Researcher: This site on a DNA primase from Bacillota mixes exposed hydrophobic side chains with positively charged ones, across helices and loops. How does a nanobody cover the greasy parts while accommodating the charges beside them?

The target sequence, possibly a single domain, is: MKHTQAAEIIDNFESTFADKRPIPETLELIWLKKAVSRFSVELKPLVFDEEILEFDTELSPYEIDILAEFMKQLYQERQVSFINKHMSVETKDISIDKYNGGKKAVKAELDYITNKTNDMINKQKALSQV

The starting nanobody is: QVQLQESGGGLEQPGGSLRLSCATSGVTDNIEVTGWYRQAPGKQRELVATFRFPGLTLYADFVEGRFTISRDNAKNTVYLQMNGLRPEDTAVYYCHADRTDYETDIEYSYWGQGTQVTVSS

The predicted pose of the binder on its target:
Amino acid sequence: MKHTQAAEIIDNFESTFADKRPIPETLELIWLKKAVSRFSVELKPLVFDEEILEFDTELSPYEIDILAEFMKQLYQERQVSFINKHMSVETKDISIDKYNGGKKAVKAELDYITNKTNDMINKQKALSQV
Amino acid sequence: QVQLQESGGGLEQPGGSLRLSCATSGVTDNIEVTGWYRQAPGKQRELVATFRFPGLTLYADFVEGRFTISRDNAKNTVYLQMNGLRPEDTAVYYCHADRTDYETDIEYSYWGQGTQVTVSS
């Protein structure tokens, strides 16, 4: 039986960026573990072995996509948090960031990702309910 | 512990250029945010530019495209290229970094000792 590897989800997550981003591997692993926990609460329990970085079974492509999208949501939440942290002084309305655009664009992207993850969860739940 | 050391300040004429450097040493893993602040005498410290990953950079409105923040990951060094300098840019410039403990989400802020930039006619 094939066991889905952590790298399969992380590679999927990284592929969603238009360019390579040097995100620390430690942080990506933490986001993966949080995504597994969220998946386990909202959909079905997953067994992930943190020492060998693999699941106890083969995940479907859609399940891998869901986990990767949860990781993308965590990434985007940190970007929004950074903007909010720096909103208090003289930094109104202008961001020079060729990847994300301005402050409103970064927040709108989080809203989009949040809606997308909720839609994916609902679709997966509908498939699981007979 | 994280230690920040600024350099590259000095005296310049209006319209001139300076490049500030901030070398980071000590426990440097998990530093997600680096940036530059400045403080003129009698004023509050204010953001100049800040950077989180190669994906999100913020500049203060007064920068007006004149300054650029950049990073050399191999040297653990962050730069502020300052062009089109004006007398109102006169201040002590401080390097800032946030280190995040990813398991607790606690952020630790670190500041350099500052480097003086003076722009006089």

Modeller: The structures here are computed rather than measured, as is every verdict on whether binding rises, falls or holds. Numbering runs sequentially along each chain, with no antibody scheme.

At the start, the binder's V33, T50, R52, L56 and L58 surround the target's F82, and its Y102 lies against the target's T26, L27 and I30. Binder E32 and D105 form salt bridges with target R78, while D98 and E107 pair with target K85. Each design is compared with the template, meaning the best design so far.

Researcher: What does G55W/D105S do, in CDR2 and CDR3?

Modeller: It is predicted to bind worse. In the template, the backbone of G55 hydrogen bonds to the target's N100, and D105 pairs with its R78. The variant has no reliable placement, so its contacts are unknown. Tryptophan may crowd the loop, and serine gives up a charge, but the effects cannot be separated.

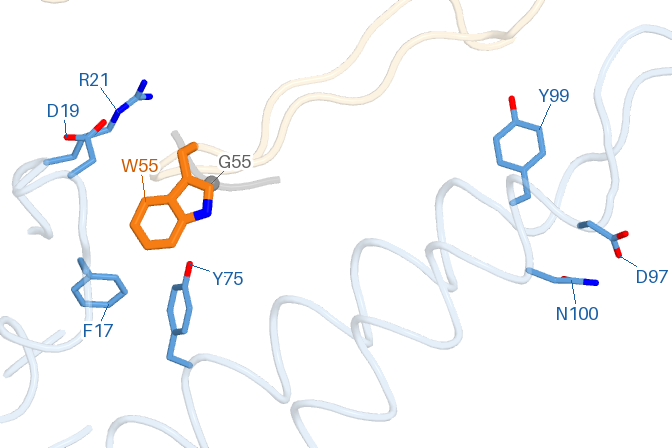
G55W is shown near the target's R21, Y75, D97 and N100, with the old residue gray, the new side chain orange and target residues blue. Each close-up shows one of several predicted models, with close polar atoms joined by dashes; only those that persist from model to model count as bonds in the text.

Researcher: And reversing a CDR3 charge with D98K?

Modeller: The prediction is worse binding. D98 forms a salt bridge with the target's K85, and lysine would bring like charges together. Repulsion is plausible, though the modelled complex is too uncertain to show it.

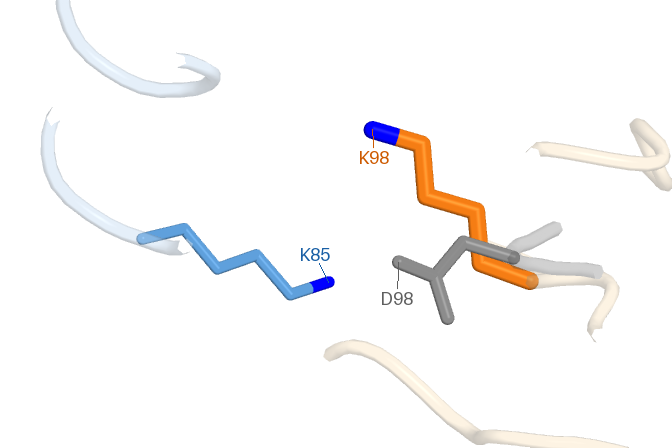
D98K is laid onto the template's pose beside the target's K85.

Researcher: What about D98G?

Modeller: That too is expected to bind worse, with no dependable pose. Glycine cannot repel the target's K85, so repulsion cannot explain both results. Both mutations remove the aspartate, which may matter for its charge or for the shape of CDR3.

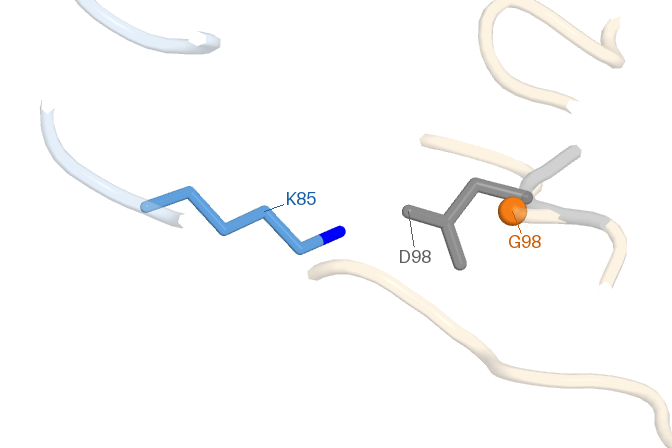
D98G is overlaid on the template's pose near the target's K85.

Researcher: How does Y59W in CDR2 fare?

Modeller: It is predicted to bind better and becomes the template. Y59 only grazes the target's I94, whereas W59 makes a backbone-to-backbone hydrogen bond with its S95. Binder L47, R52 and F53 also gain contacts with target I94, Q79 and L27, respectively, while the bond from G55 to target N100 goes. The new bond at 59 does not involve the ring, so tryptophan probably helps indirectly, by adjusting how the binder sits.

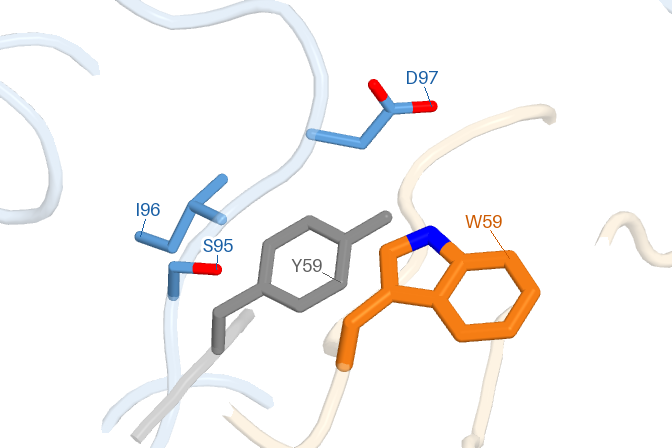
Y59W is shown with the target's S95, I96 and D97.

Researcher: On that template, what comes of E107N in CDR3?

Modeller: Predicted binding gets worse. E107 forms a salt bridge with the target's K85, and asparagine is shorter and neutral. It may offer too little in exchange, but no trustworthy pose emerges to check that.

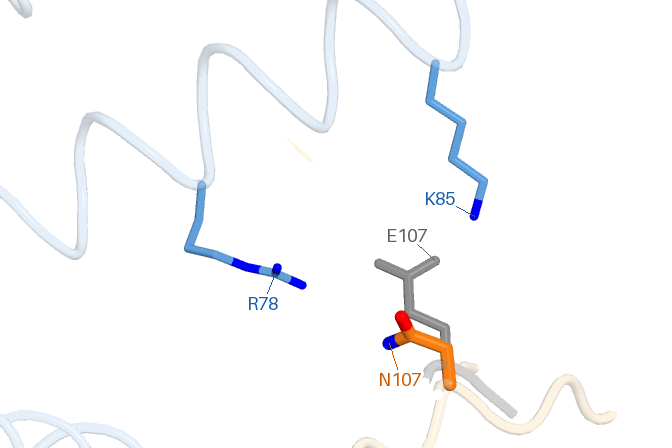
E107N is laid onto the template's pose with the target's R78 and K85.

Researcher: Suppose both CDR2 and CDR3 take an aromatic residue, with R52Y/E107W?

Modeller: The design is predicted to bind about as well as the template, and is not kept. R52 hydrogen bonds to the target's Q79 and the backbone of its Y75, but sits near the like charge of its R78. Y52 drops those bonds and the repulsion, resting against target Y75, R78, Q79 and F82. W107 trades its salt bridge for packing against target R78, F82 and K85.

Elsewhere, the binder's L56 gains a backbone hydrogen bond to target Q79, and D98 loses its bridge to K85. Gains and losses seem to cancel, so charge at 107 is not indispensable in this combination.

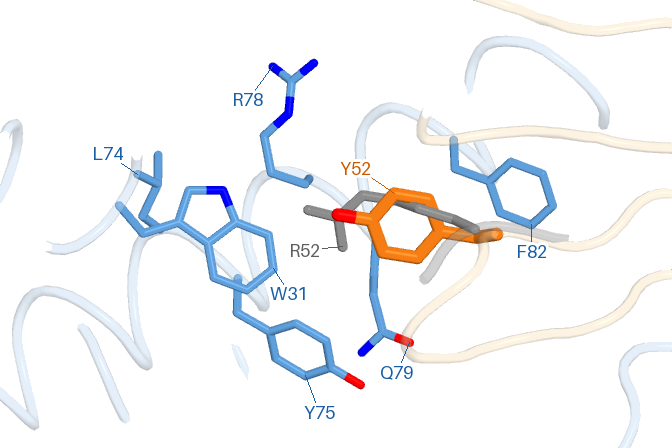
R52Y is shown among the target's Y75, R78, Q79 and F82.

Researcher: What about R52N/P54V, both in CDR2?

Modeller: Better binding is predicted, and both mutations join the template. N52 keeps a hydrogen bond to the target's Q79 and contact with its F82, without putting a positive charge beside its R78. P54 nestles against target R21, I23 and Y75, while V54 only brushes that region in this model.

CDR3 adjusts too. Binder D105 regains its bridge to target R78, and Y102 and E103 reach target P24 and I30, although T100 loses a bond to R78 and Y102 leaves target W31. Relief of repulsion is a reasonable inference, but neither mutation can take the credit alone.

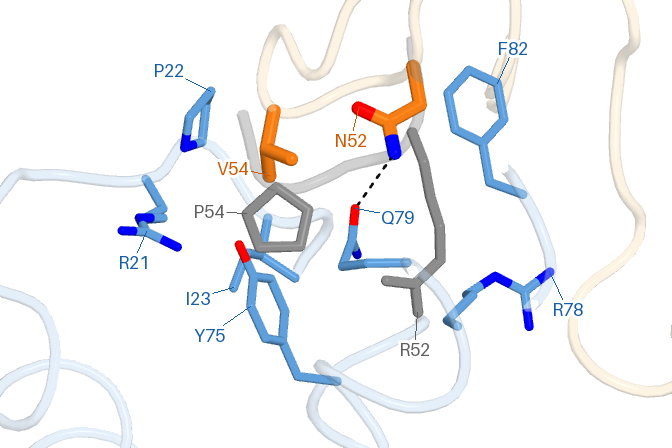
R52N/P54V is shown with the target's R21, I23, Y75, R78, Q79 and F82.

Researcher: And V33Y in CDR1?

Modeller: This design is predicted to bind better, so Y33 is carried forward. Valine touches the target's F82, while tyrosine spans both F82 and H86, probably covering more of this aromatic patch. The binder's D98 loses its salt bridge to target K85 despite the improvement, so that bridge alone is a doubtful explanation for the earlier results at 98.

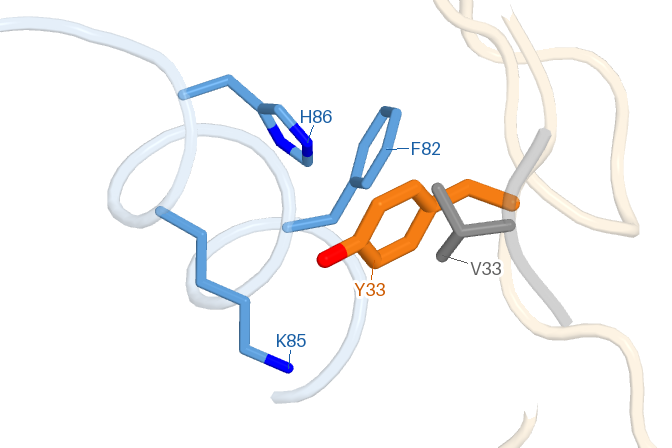
V33Y is shown beside the target's F82, K85 and H86.

Researcher: Back in CDR2, what does N52L do?

Modeller: It is predicted to bind far worse. Leucine still touches the target's F82 but cannot make asparagine's hydrogen bond to Q79. Binder Y33 and T50 also lose target H86, and L56 loses F82. New contacts, including a hydrogen bond from binder Y37 to H86, evidently do not compensate.

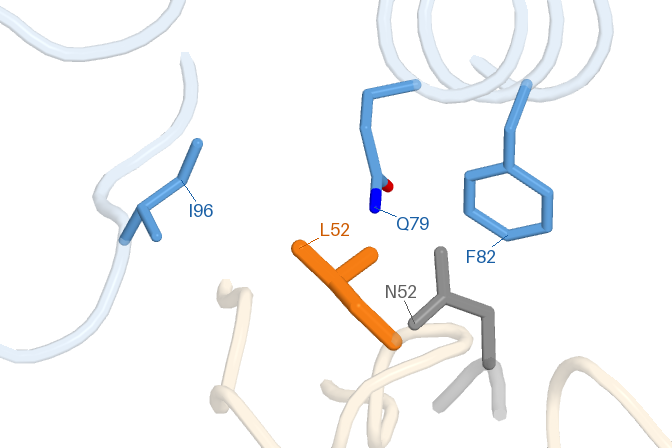
N52L is shown with the target's Q79, F82 and I96.

Researcher: And the smaller N52V?

Modeller: Far worse binding is again the prediction. Valine keeps the target's F82 and loses the bond to its Q79. Binder T50 comes away from target F82 and H86, and L56 shifts from F82 toward Q79. Excess bulk is therefore unlikely to be the shared problem.

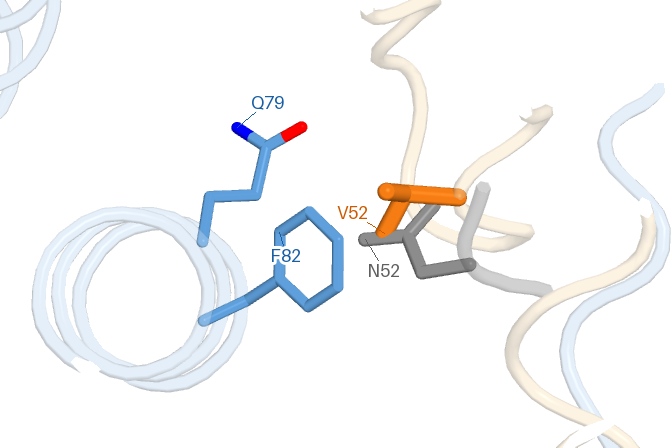
N52V is shown near the target's Q79 and F82.

Researcher: What about F51L/N52T?

Modeller: The pair is expected to bind far worse. F51 has only a glancing contact with the target's F82, and L51 has no persistent one. T52 touches F82 but, despite its hydroxyl, makes no bond to target Q79. Binder T50, F53 and L56 lose target H86, R78 and I96, respectively. Threonine may lack the reach of asparagine's amide, although L51 could share the blame.

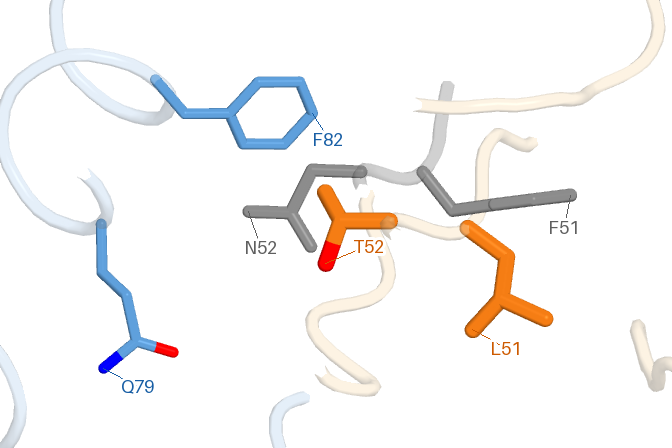
F51L/N52T is shown with the target's Q79 and F82.

Researcher: How does Y102H in CDR3 compare?

Modeller: Histidine there is predicted to bind worse. Y102 covers the target's P24, L27 and I30, whereas H102 retains only L27. Binder E103, L56 and T57 also lose contacts with target I30, I96 and D97. A smaller, more polar ring seems a poorer match for this hydrophobic patch.

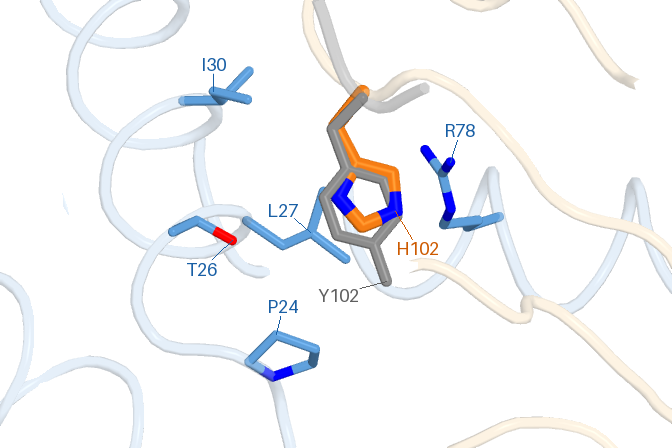
Y102H is shown against the target's P24, T26, L27 and I30.

Researcher: And lengthening an acidic side chain with D105E?

Modeller: Predicted binding is essentially unchanged, and the template keeps D105. Either acid forms a salt bridge with the target's R78, so the position appears tolerant of length. A new bridge from binder E103 to target K33 brings no clear benefit.

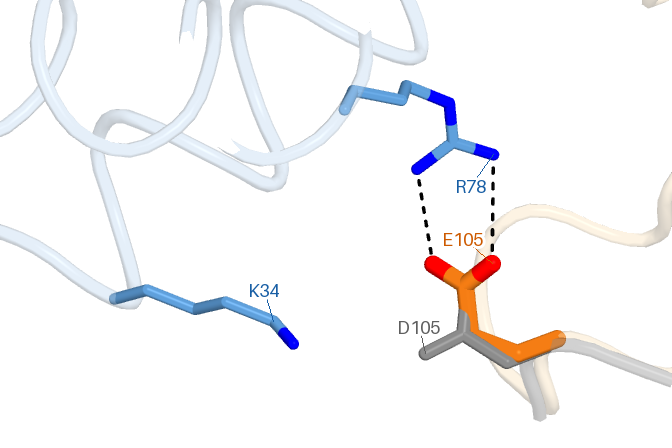
D105E is shown with the target's K34 and R78.

Researcher: What happens with F53I in CDR2?

Modeller: It is predicted to bind worse. The phenylalanine ring lies among the target's I23, P24, L27 and R78, while isoleucine reaches only P24. Binder L56 and E103 also lose target I96 and I30, though D61 gains I94. Hydrophobicity alone seems insufficient here without the ring's breadth.

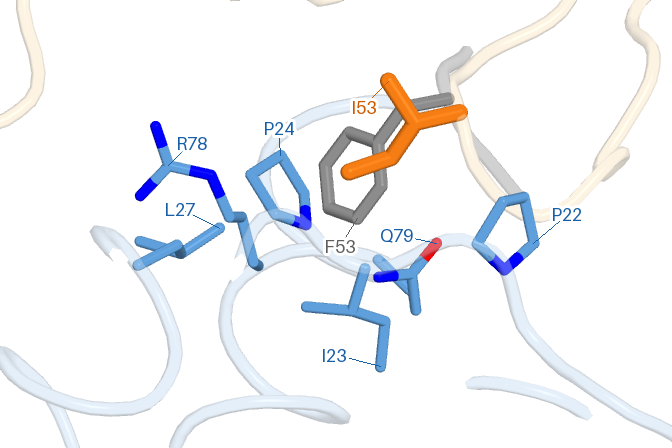
F53I is shown among the target's I23, P24, L27 and R78.

Researcher: And Y33W/D105Y, in CDR1 and CDR3?

Modeller: The models predict far worse binding. The mutations replace a tyrosine fitted against the target's F82 and H86, and an aspartate paired with its R78. No convincing arrangement of the complex results. Crowding at 33, lost charge at 105, or both could be responsible.

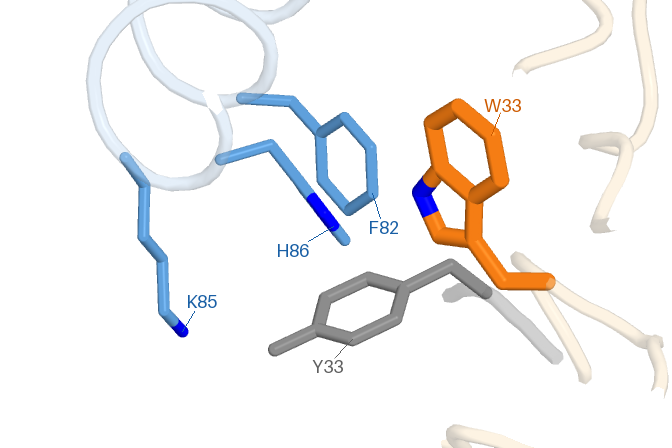
Y33W is shown near the target's F82, K85 and H86.

Researcher: What does T57H do in CDR2?

Modeller: It is expected to bind about the same, so T57 stays. Both residues rest against the target's D97 and make a backbone-to-backbone hydrogen bond with it, which probably explains why the side chain matters little. An added bond from binder D61 to target S95 makes no evident difference.

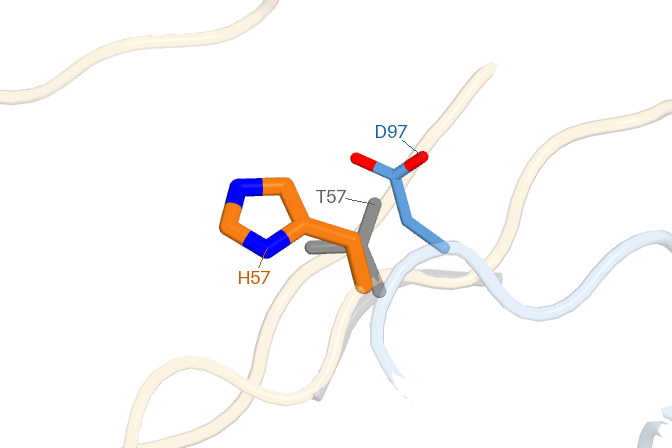
T57H is shown beside the target's D97.

Researcher: And shortening a CDR1 acid with E32D?

Modeller: That design is predicted to bind worse. Both acids form a salt bridge with the target's R78, but glutamate also lies along the arginine, and aspartate loses that packing. The extra methylene appears useful here, unlike at 105.

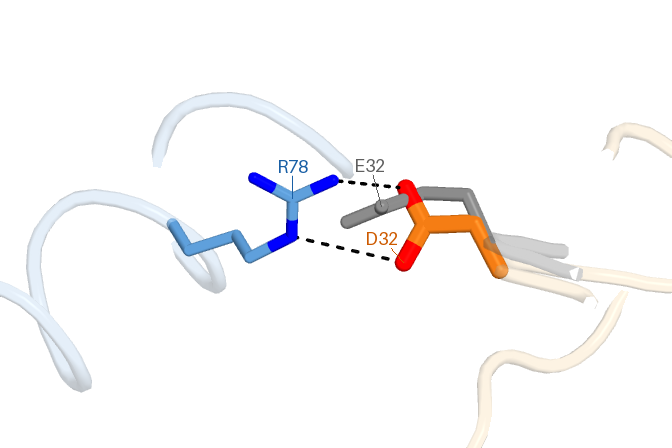
E32D is shown with the target's R78.

Researcher: What about N52I?

Modeller: Isoleucine is predicted to bind far worse. It touches the target's F82 without bonding to Q79, and binder T50 and L56 lose target H86 and F82, while F53 and V54 rearrange their contacts.

Every replacement of N52 loses both the Q79 bond and the T50 contact with H86, suggesting that asparagine helps seat CDR2. The earlier Y52 design holds level without that side-chain bond, but it has broader packing, a second mutation and a different template.

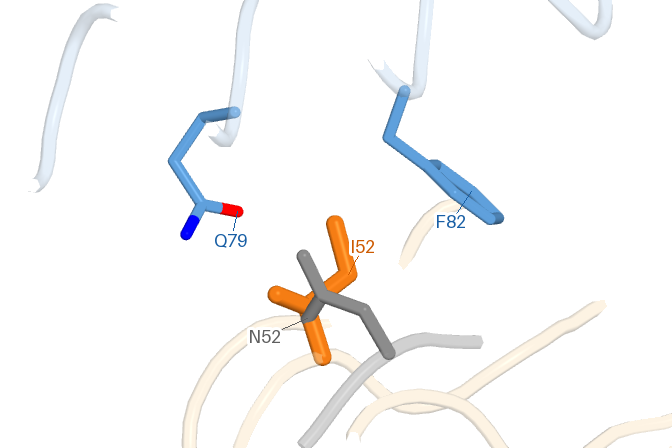
N52I is shown near the target's Q79 and F82.

Researcher: Which design comes out best overall?

Modeller: The one carrying V33Y/R52N/P54V/Y59W, which is predicted to bind far better than the start. Confidence in its modelled interface is moderate. In that model V54 rests against the target's R21 and Y75, while W59 is not among the main contacts.

Its sequence is: QVQLQESGGGLEQPGGSLRLSCATSGVTDNIEYTGWYRQAPGKQRELVATFNFVGLTLWADFVEGRFTISRDNAKNTVYLQMNGLRPEDTAVYYCHADRTDYETDIEYSYWGQGTQVTVSS

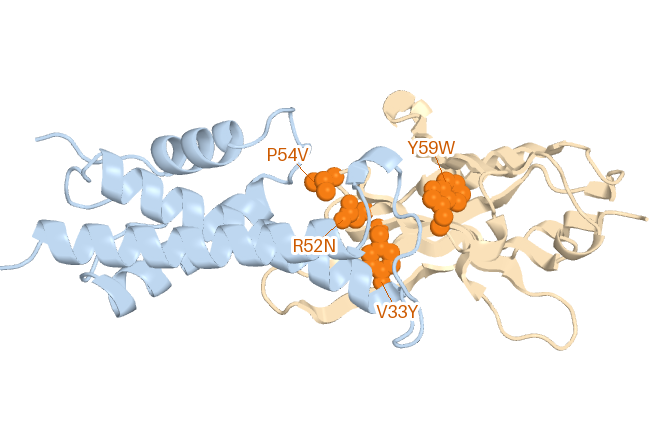
The whole final complex shows the target in pale blue and the binder in pale orange, with side chains that differ from the start as orange spheres.

Researcher: So what does this target want from a binder?

Modeller: The predictions favor covering the target's F82 and H86 with the binder's Y33, T50 and L58, with L56 alongside at F82, I83 and I96. Beside them, they favor a neutral amide at binder position 52 that reaches target Q79. The hydrophobic patch around target P24 and L27 suits broad aromatic rings, the binder's F53 and Y102.

Target R78 is well served by glutamate at binder position 32 and either acid at 105, and target K85 by the binder's E107. Binder position 57 bonds through its backbone and accepts threonine or histidine. Tryptophan at 59 and aspartate at 98 are favored, though direct contacts do not fully explain either.

The predictions argue against aliphatic side chains at 52, shrinking the residues at 32, 53 or 102, and removing the acids at 98, 105 or 107 without compensating contacts.